# Fitting a minibinder to a DUF3291 protein

Let's begin with the surface the binder covers. Our target is a DUF3291 domain-containing protein from Acidobacteriota, and the patch combines a helical face, part of a strand with the short helix that follows it, and the N-terminal loop. Much of it is hydrophobic, with polar and positively charged side chains among the greasy ones.

Here is the target: MDTPWIKFATPDTNREYFALLSFLPLKKYRAIPAFLKFSFQIQKQLGATPGIIGYSLRAKILSRNFWTLSAWTDEKQLMDFVARIPHGQAMKAMMPHMGQTKFTKWNVLGSNLPLRWDETMERSKKGEPS

And here is our starting minibinder, 73 residues long: DDEEIIKEMSDEELITALKTLAEAMYIMEILYEENKDDDDGDDDIEKMIEMFMEQLMRLFEMLMKVLRERLSS

Predicted structure:
């Protein structure tokens, strides 16, 4: 299940933005309710977050696999958000319940936003570490 | 796929997944009421909660049907 792209700002077509794909596997089913609760808290946090352009979530509940896809004015704004409460607290709480996470980062031109799940997943496969 | 994952679940795994789905639906109800009680409730959050609730309910029904069939045989 892919949520619609949530737009927080209109990108300039000729400006570069910082994109992040996070793969967030959970070890056990019982971690899913807490993960979902934190995911909604984080989405609410994004509504007041400087530099956020847009956001989407992919969820495969029965396989316990989740992805977040976001676009930012730059990497600094993303890193400031990651450290801020509640996101920092959610990371600490969920870390013991996570499988092997993967983070894929790239620059994207504003004319290519919103980010598309099919293209993003293809990029993730091509950029896998050897 | 969901159907292939369900086919390979043990009875114990089915029960655990059902309990998890029920807890997740309860969490969605709480989040829905919290967003609704806010005067400036977020429409994007409401839509996302509704999408997750629909999917959780669908998965719960699928797992319940499989569990009932196994208990009947």
């Amino acid at each position: 299940m892919d949520t619609p792209w949530i737009k927080f700002a209109t990108p300039d077509t000729n400006r570069e933005y910082f994109a992040l794909l996070s793969f967030l596997p959970l070890k056990k089913y019982r971690a899913i309710p807490a993960f979902l609760k934190f995911s909604f808290q984080i989405q609410k946090q994004l509504g007041a977050t400087p530099g956020i352009i847009g956001y989407s979530l992919r969820a495969k509940i029965l396989s316990r696999n989740f992805w977040t896809l976001s676009a930012w004015t730059d990497e600094k704004q993303l890193m400031d958000f990651v450290a801020r409460i509640p996101h920092g607290q959610a990371m600490k709480a969920m870390m013991p319940h996570m499988g092997q996470t993967k983070f894929t980062k790239w620059n994207v031109l504003g004319s290519n936003l919103p980010l598309r799940w099919d293209e993003t997943m293809e990029r993730s496969k091509k950029g896998e570490p050897s | 796929d969901d159907e292939e994952i369900i086919k390979e679940m043990s009875d114990e795994e089915l029960i655990t997944a059902l309990k998890t789905l029920a807890e997740a639906m309860y969490i969605m109800e709480i989040l829905y009421e919290e967003n609704k009680d806010d005067d400036d409730g977020d429409d994007d959050i409401e839509k996302m909660i509704e999408m997750f609730m629909e999917q959780l309910m669908r998965l719960f029904e699928m797992l319940m049907k499989v569990l009932r069939e196994r208990l009947s045989s």

The binder's first helix lies against target L62 and S63. Its second runs along the target's helical face from Y29 to F40, and its third meets target F40, I61 and the N-terminal loop.

Every structure here is a computational estimate, as is every gain, loss or tie; nothing is measured. Each round makes several replacements in the best design so far, which I call the template, so any explanation resting on one replacement is an inference.

## Round 1: L21M, D44N, F52A

Binding after L21M, D44N and F52A is predicted to be weaker. Binder F52, on the third helix, spreads its ring across target M1, L36, F40, L57, A59 and I61. Alanine reaches only M1 and F40. It probably leaves a hydrophobic hollow, which closer contact between binder M21 and target I61 cannot make up for. We keep the starting design.

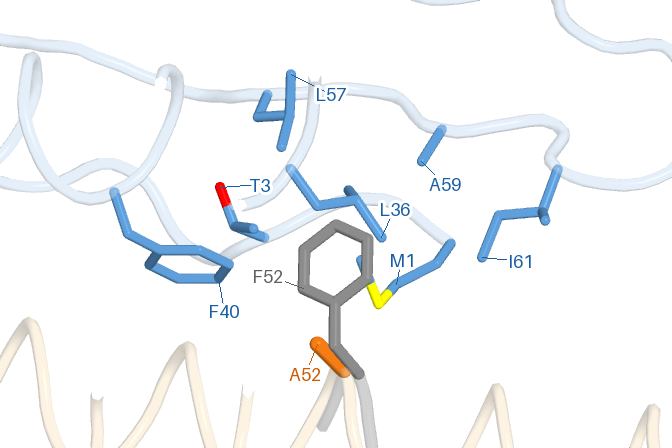
F52A among target L36, F40, L57 and I61, with the old side chain gray, the new one orange and target residues blue. Throughout, dashed lines are the polar contacts of just the one model drawn; the text goes by what most predictions agree on, which may be fewer bonds.

## Round 2: A17V, I27V, M48I

When A17V, I27V and M48I enter the template, predicted binding improves. On the second helix, V17 reaches target Y29, where alanine has no steady contact, and V27 still meets target K37. On the third, I48 keeps target T3, I6 and F40 but gives up Q43. Added hydrophobic contact with the tyrosine ring is a plausible benefit, although binder M9 loses that same partner. All three replacements carry forward.

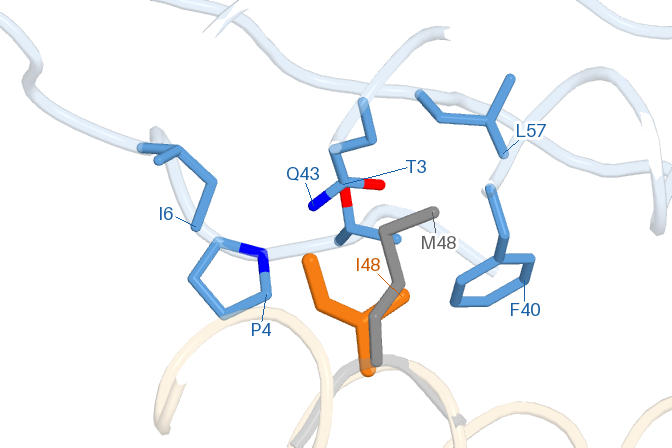
M48I beside target T3, I6, F40 and Q43.

## Round 3: E13Q, A24L, I45M

For the variant with E13Q, A24L and I45M, predicted affinity is far lower than the template's. Binder position 13 stays clear of the interface, and M45 keeps isoleucine's target partners, F40, Q43 and K44. L24 presses on target P33 and L36, which alanine only grazes. Since binder D44 and L56 lose contact, the extra bulk may be prying the surfaces apart.

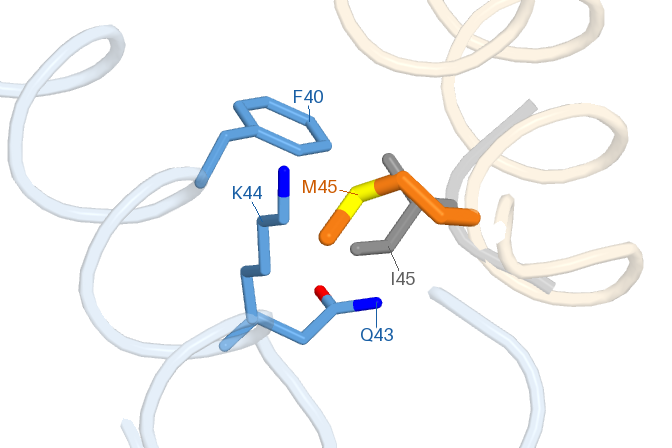
I45M beside target F40, Q43 and K44.

## Round 4: E13D, V17M, I45K

Built from the template, the E13D, V17M and I45K variant is predicted to be much the weaker binder. M17 extends beyond target Y29 to I61 and L62, but K45 retains only target F40. Putting a positive charge near target K44, in place of a hydrophobic side chain, is a likely cost.

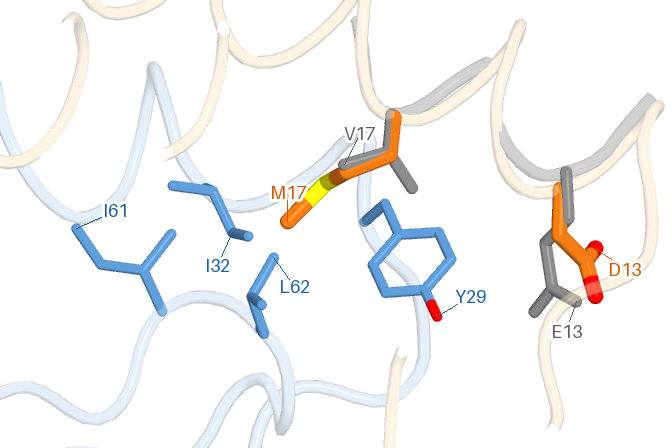
V17M and E13D, with target Y29, I32, I61 and L62.

## Round 5: T20K, L21F, E23N

Together, T20K, L21F and E23N are expected to harm binding. All lie on the second helix. F21 gains contact with target Y29, I61 and L62, while N23 stays on target P33. K20 trades target P33 for R30, and bringing like charges together may outweigh the new aromatic contacts.

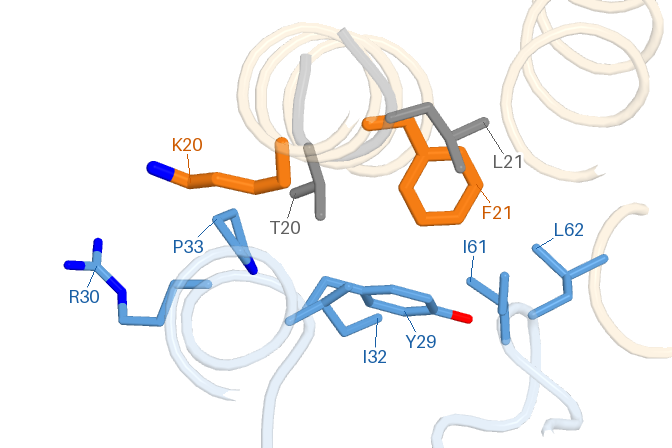
T20K and L21F near target Y29, R30, P33 and I61.

## Round 6: N35Q, I49V, L63E

Binding after N35Q, I49V and L63E is computed to be about the same. V49 rests on target F40 as isoleucine does, Q35 brushes target K44, and E63 loosens leucine's contact with target L62. These changes seem tolerated, but we keep the template from round 2.

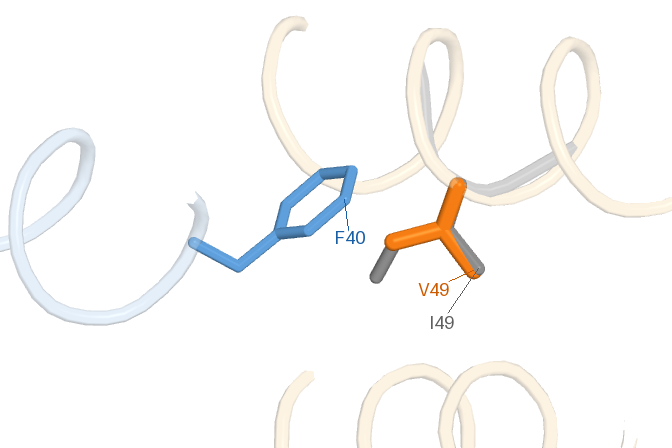
I49V beside target F40.

## Round 7: D2M, E23Y, I48V

When we introduce D2M, E23Y and I48V, predicted binding is greatly weakened. Binder positions 2 and 23 keep their partners. The shorter V48 no longer reaches target I6, and binder I45 comes off target F40. Losing a single carbon may loosen this cluster, though the other replacements could contribute.

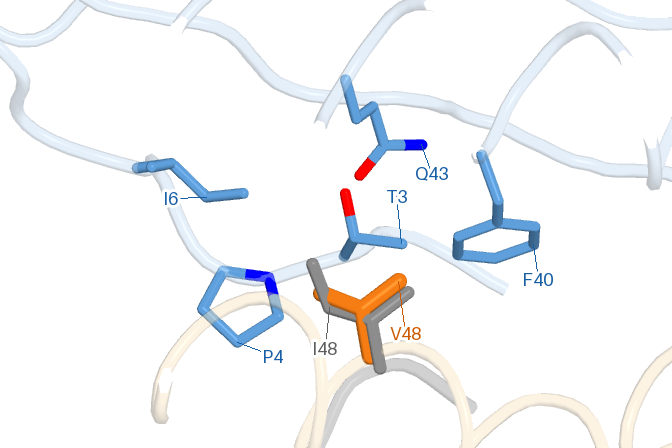
I48V with target T3, I6 and F40.

## Round 8: D2V, V27W, I45S

With D2V, V27W and I45S, modelled affinity is far lower than the template's. W27, for all its size, still meets only target K37. S45 forms a hydrogen bond to target Q43 but surrenders isoleucine's packing against F40, Q43 and K44. That polar bond looks like a poor exchange for hydrophobic cover.

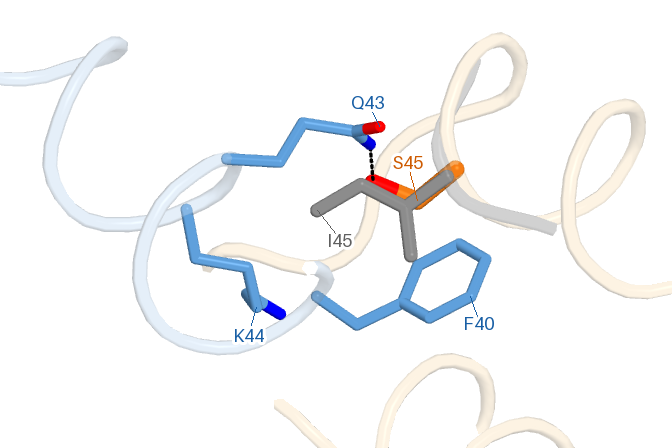
I45S facing target F40, Q43 and K44.

## Round 9: V17P, L21V, I49L

The V17P, L21V and I49L variant is predicted to be a weaker binder than its template. P17 still touches target Y29, but proline may strain the helix. V21 withdraws from target I61. L49 stays on target F40 while binder I45 loses it, hinting that these neighbors must fit together.

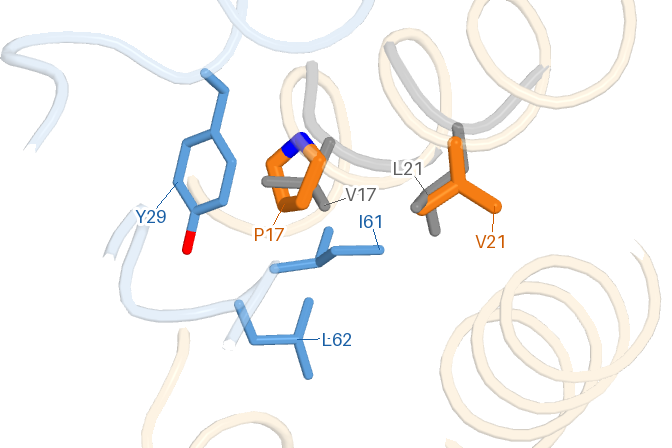
V17P and L21V near target Y29, I61 and L62.

## Round 10: I6L, A24F, I49Y

The combination of I6L, A24F and I49Y is expected to be very damaging to binding. In the template, A24 skims target P33 and L36, and I49 meets target F40. Large rings may not fit there, but this variant has no reliably predicted placement, so we have no new contacts to check.

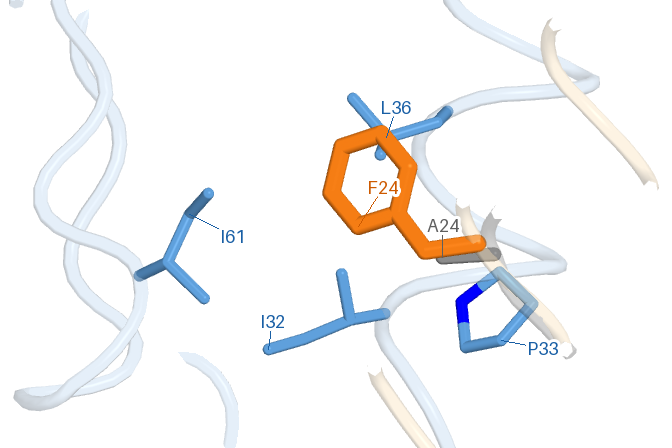
A24F with target I32, P33, L36 and I61.

## Round 11: D2S, L31F, F52I

Binding after D2S, L31F and F52I is predicted to be much weaker. F31 adds target K37 and Q41, but I52 loses target L36, L57, A59 and I61, and binder I45 slips off target F40 and K44. Being hydrophobic is apparently not enough at 52: isoleucine lacks the ring's reach.

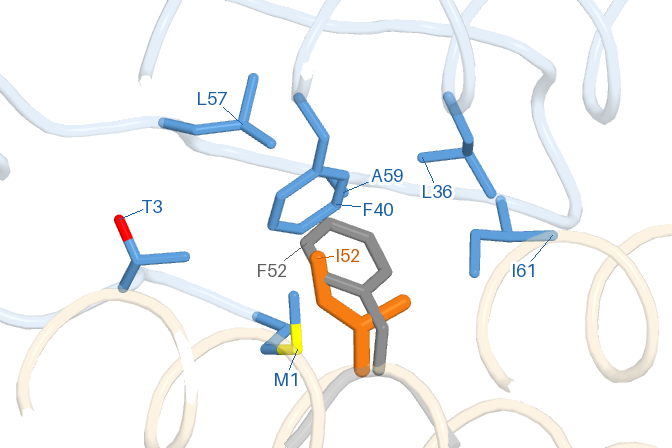
F52I among target M1, L36, F40 and I61.

## Round 12: D2V, V17I, T20V

When D2V, V17I and T20V go into the template, computed binding falls sharply. I17 adds target L62 and V20 adds target I32. Meanwhile, V2 loosens from target L62, binder I5 loses target S63, and binder I45 loses target F40. The binder may have shifted, but the contacts don't clearly explain so large a drop.

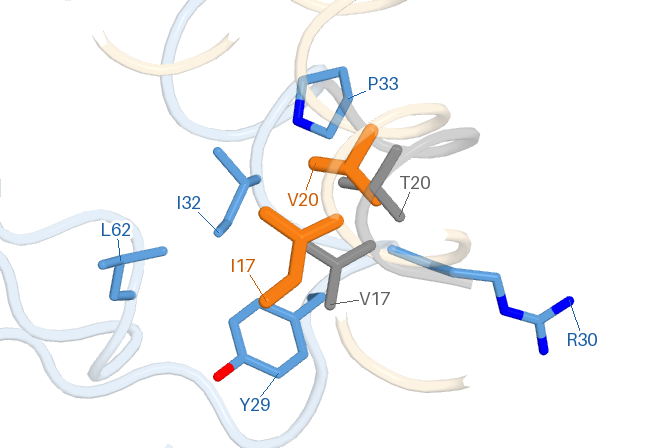
T20V and V17I near target Y29, I32, P33 and L62.

## Round 13: T20R, I49R, L63Y

For T20R, I49R and L63Y, predicted affinity is far below the template's. No trustworthy arrangement of the complex emerges, so we can only reason from the old contacts. R20 would sit near positively charged target R30, and R49 would put a charge where isoleucine covers target F40.

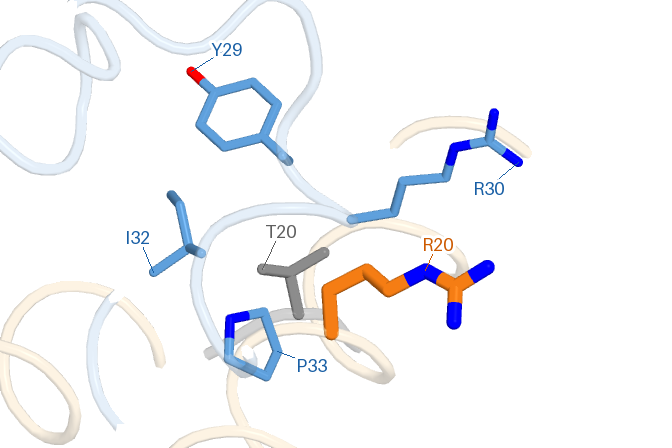
T20R with target Y29, R30, I32 and P33.

## Round 14: T20W, L31W, F52L

Add T20W, L31W and F52L to the template, and we get a far weaker predicted binder. Both tryptophans broaden their contacts, W20 to target R30 and W31 to target K37, Q41 and K44. L52, however, holds only target M1 and F40. Bulk elsewhere seems no substitute for that ring.

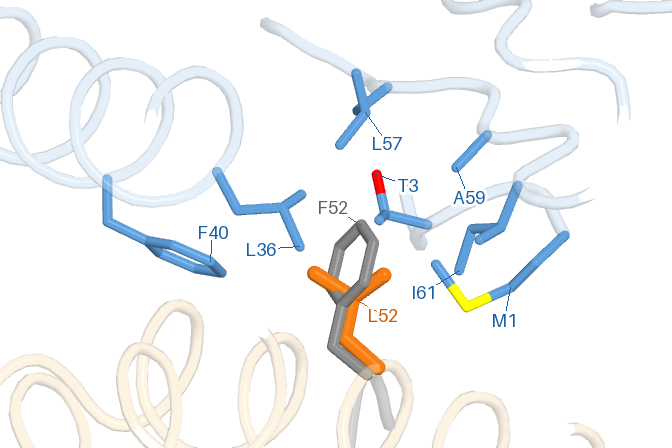
F52L among target M1, L36, F40 and I61.

## Round 15: D2G, D44I, L56I

D2G, D44I and L56I together are expected to be roughly neutral for binding. I44 adds target P4 to its contact with target I6, while G2 and I56 make only glancing contacts and binder I45 loses target K44. Gains and losses may cancel, and the template stays.

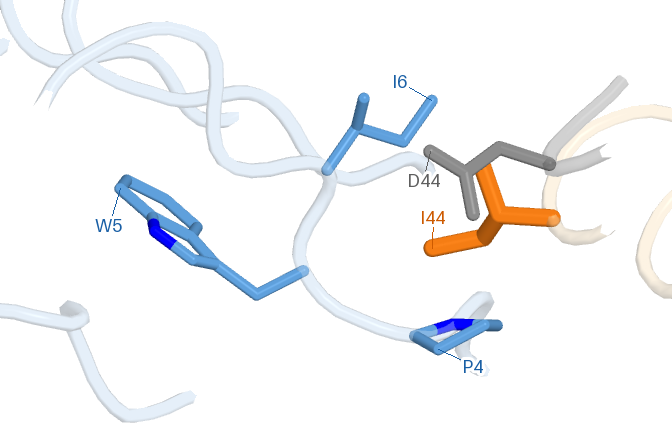
D44I beside target P4, W5 and I6.

## Round 16: E13H, T20V, F52L

Binding after E13H, T20V and F52L is modelled as weaker. H13 grazes target Y29, and V20 adds target R30. L52 again falls short of target L36, L57, A59 and I61, which makes it the likeliest cause.

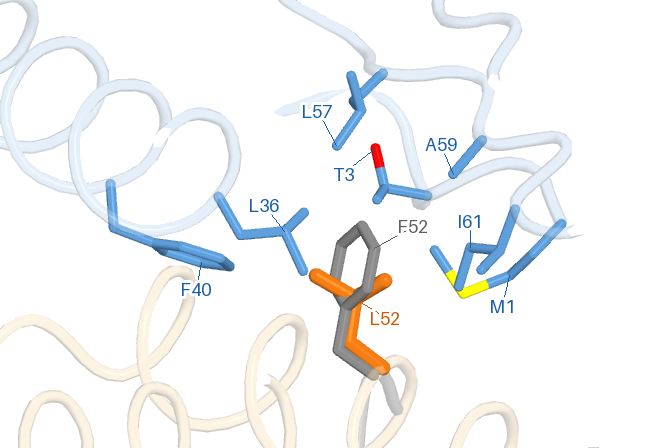
F52L with target L36, F40, L57 and A59.

## Round 17: D2R, I49L, Q55I

When D2R, I49L and Q55I are introduced, predicted binding weakens. Each keeps its target partner: L62, F40 and M1, respectively. Our clue is indirect. As in round 9, leucine at 49 coincides with binder I45 leaving target F40, so the branching of this side chain may matter.

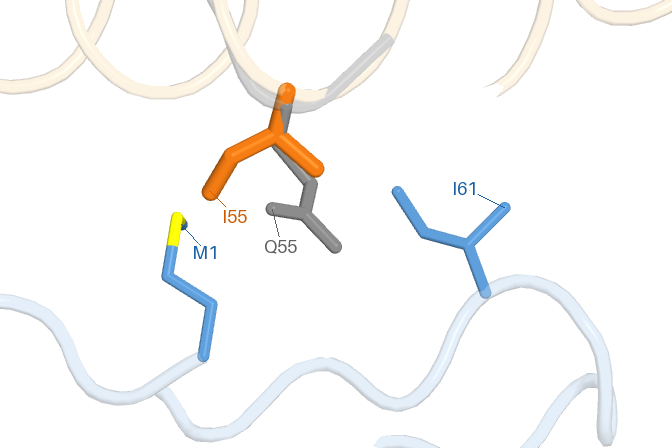
Q55I beside target M1 and I61.

## Round 18: D2N, I5P, E23D

With D2N, I5P and E23D, computed affinity is lower than the template's. On the first helix, P5 loses isoleucine's hold on target L62 and S63, and N2 also leaves L62. D23 stays on target P33. Proline probably costs both hydrophobic contact and helical stability.

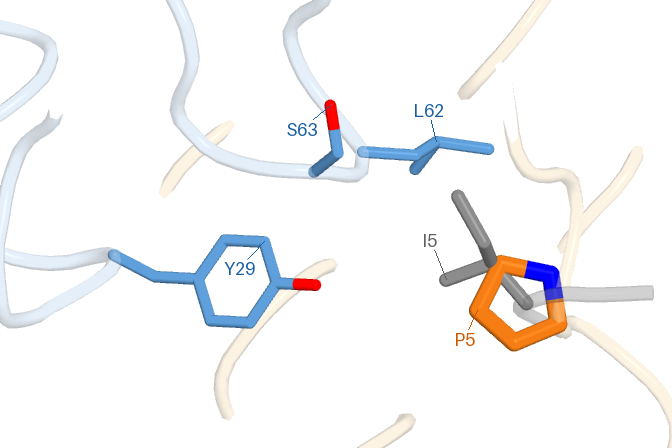
I5P near target Y29, L62 and S63.

## Round 19: T16E, T20I, L59N

T16E, T20I and L59N together are expected to benefit binding. I20 keeps target Y29 and P33 and adds R30, while E16 brings a complementary negative charge just within reach of that arginine. N59 keeps target L62 but loses I61, and binder M9, I48 and M51 pick up target Y29, Y55 and T3, respectively. Valine at 20 has the same partners in round 16, so we cannot simply credit isoleucine. All three replacements carry forward.

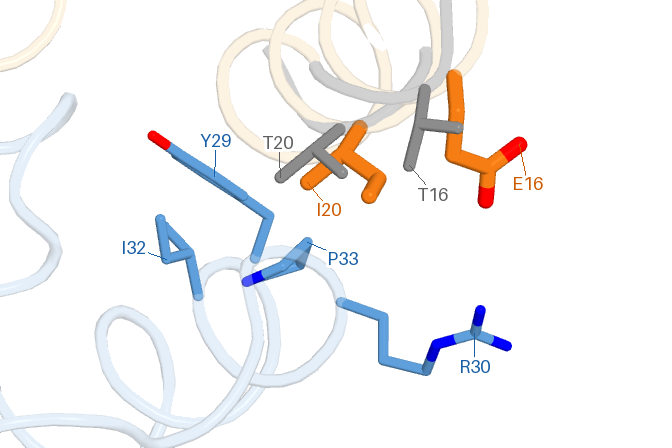
T20I and T16E beside target Y29, R30, I32 and P33.

## What this target wants

That gives us the best design overall: DDEEIIKEMSDEELIEVLKILAEAMYVMEILYEENKDDDDGDDDIEKIIEMFMEQLMRNFEMLMKVLRERLSS

It carries A17V, I27V and M48I from round 2, plus T16E, T20I and L59N from round 19, and is predicted to bind far better than the start. Its confidently modelled interface also includes a salt bridge from binder D38 to target K44.

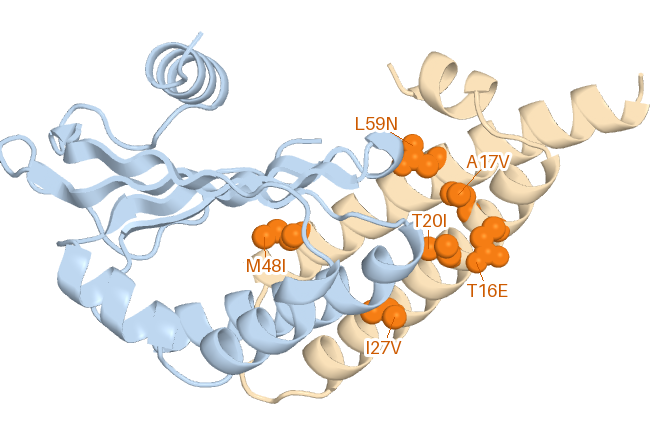
The final complex, with the target pale blue, the binder pale orange and side chains that differ from the start as orange spheres.

So what do the predictions favor? At the center, they favor a closely fitted hydrophobic cluster around target F40. That means phenylalanine at binder position 52, reaching on to target L36 and A59, and isoleucines at 45, 48 and 49, with valine apparently tolerated at 49. Binder M28 and L31 complete the cluster.

Toward target Y29, R30 and P33, they favor binder valine at 17 and isoleucine at 20, accompanied by glutamate at 16. They also favor keeping binder A24 small and binder I5 against target L62 and S63.

Remembering that no replacement is tested alone, the predictions argue against removing the ring at 52, putting polar side chains at 45, adding bulk at 24 or 31, placing positive charge at 20, 45 or 49, and introducing helical prolines. Extra contacts elsewhere do not rescue the variants in which binder I45 leaves target F40, so the predictions favor preserving that central fit while building outward.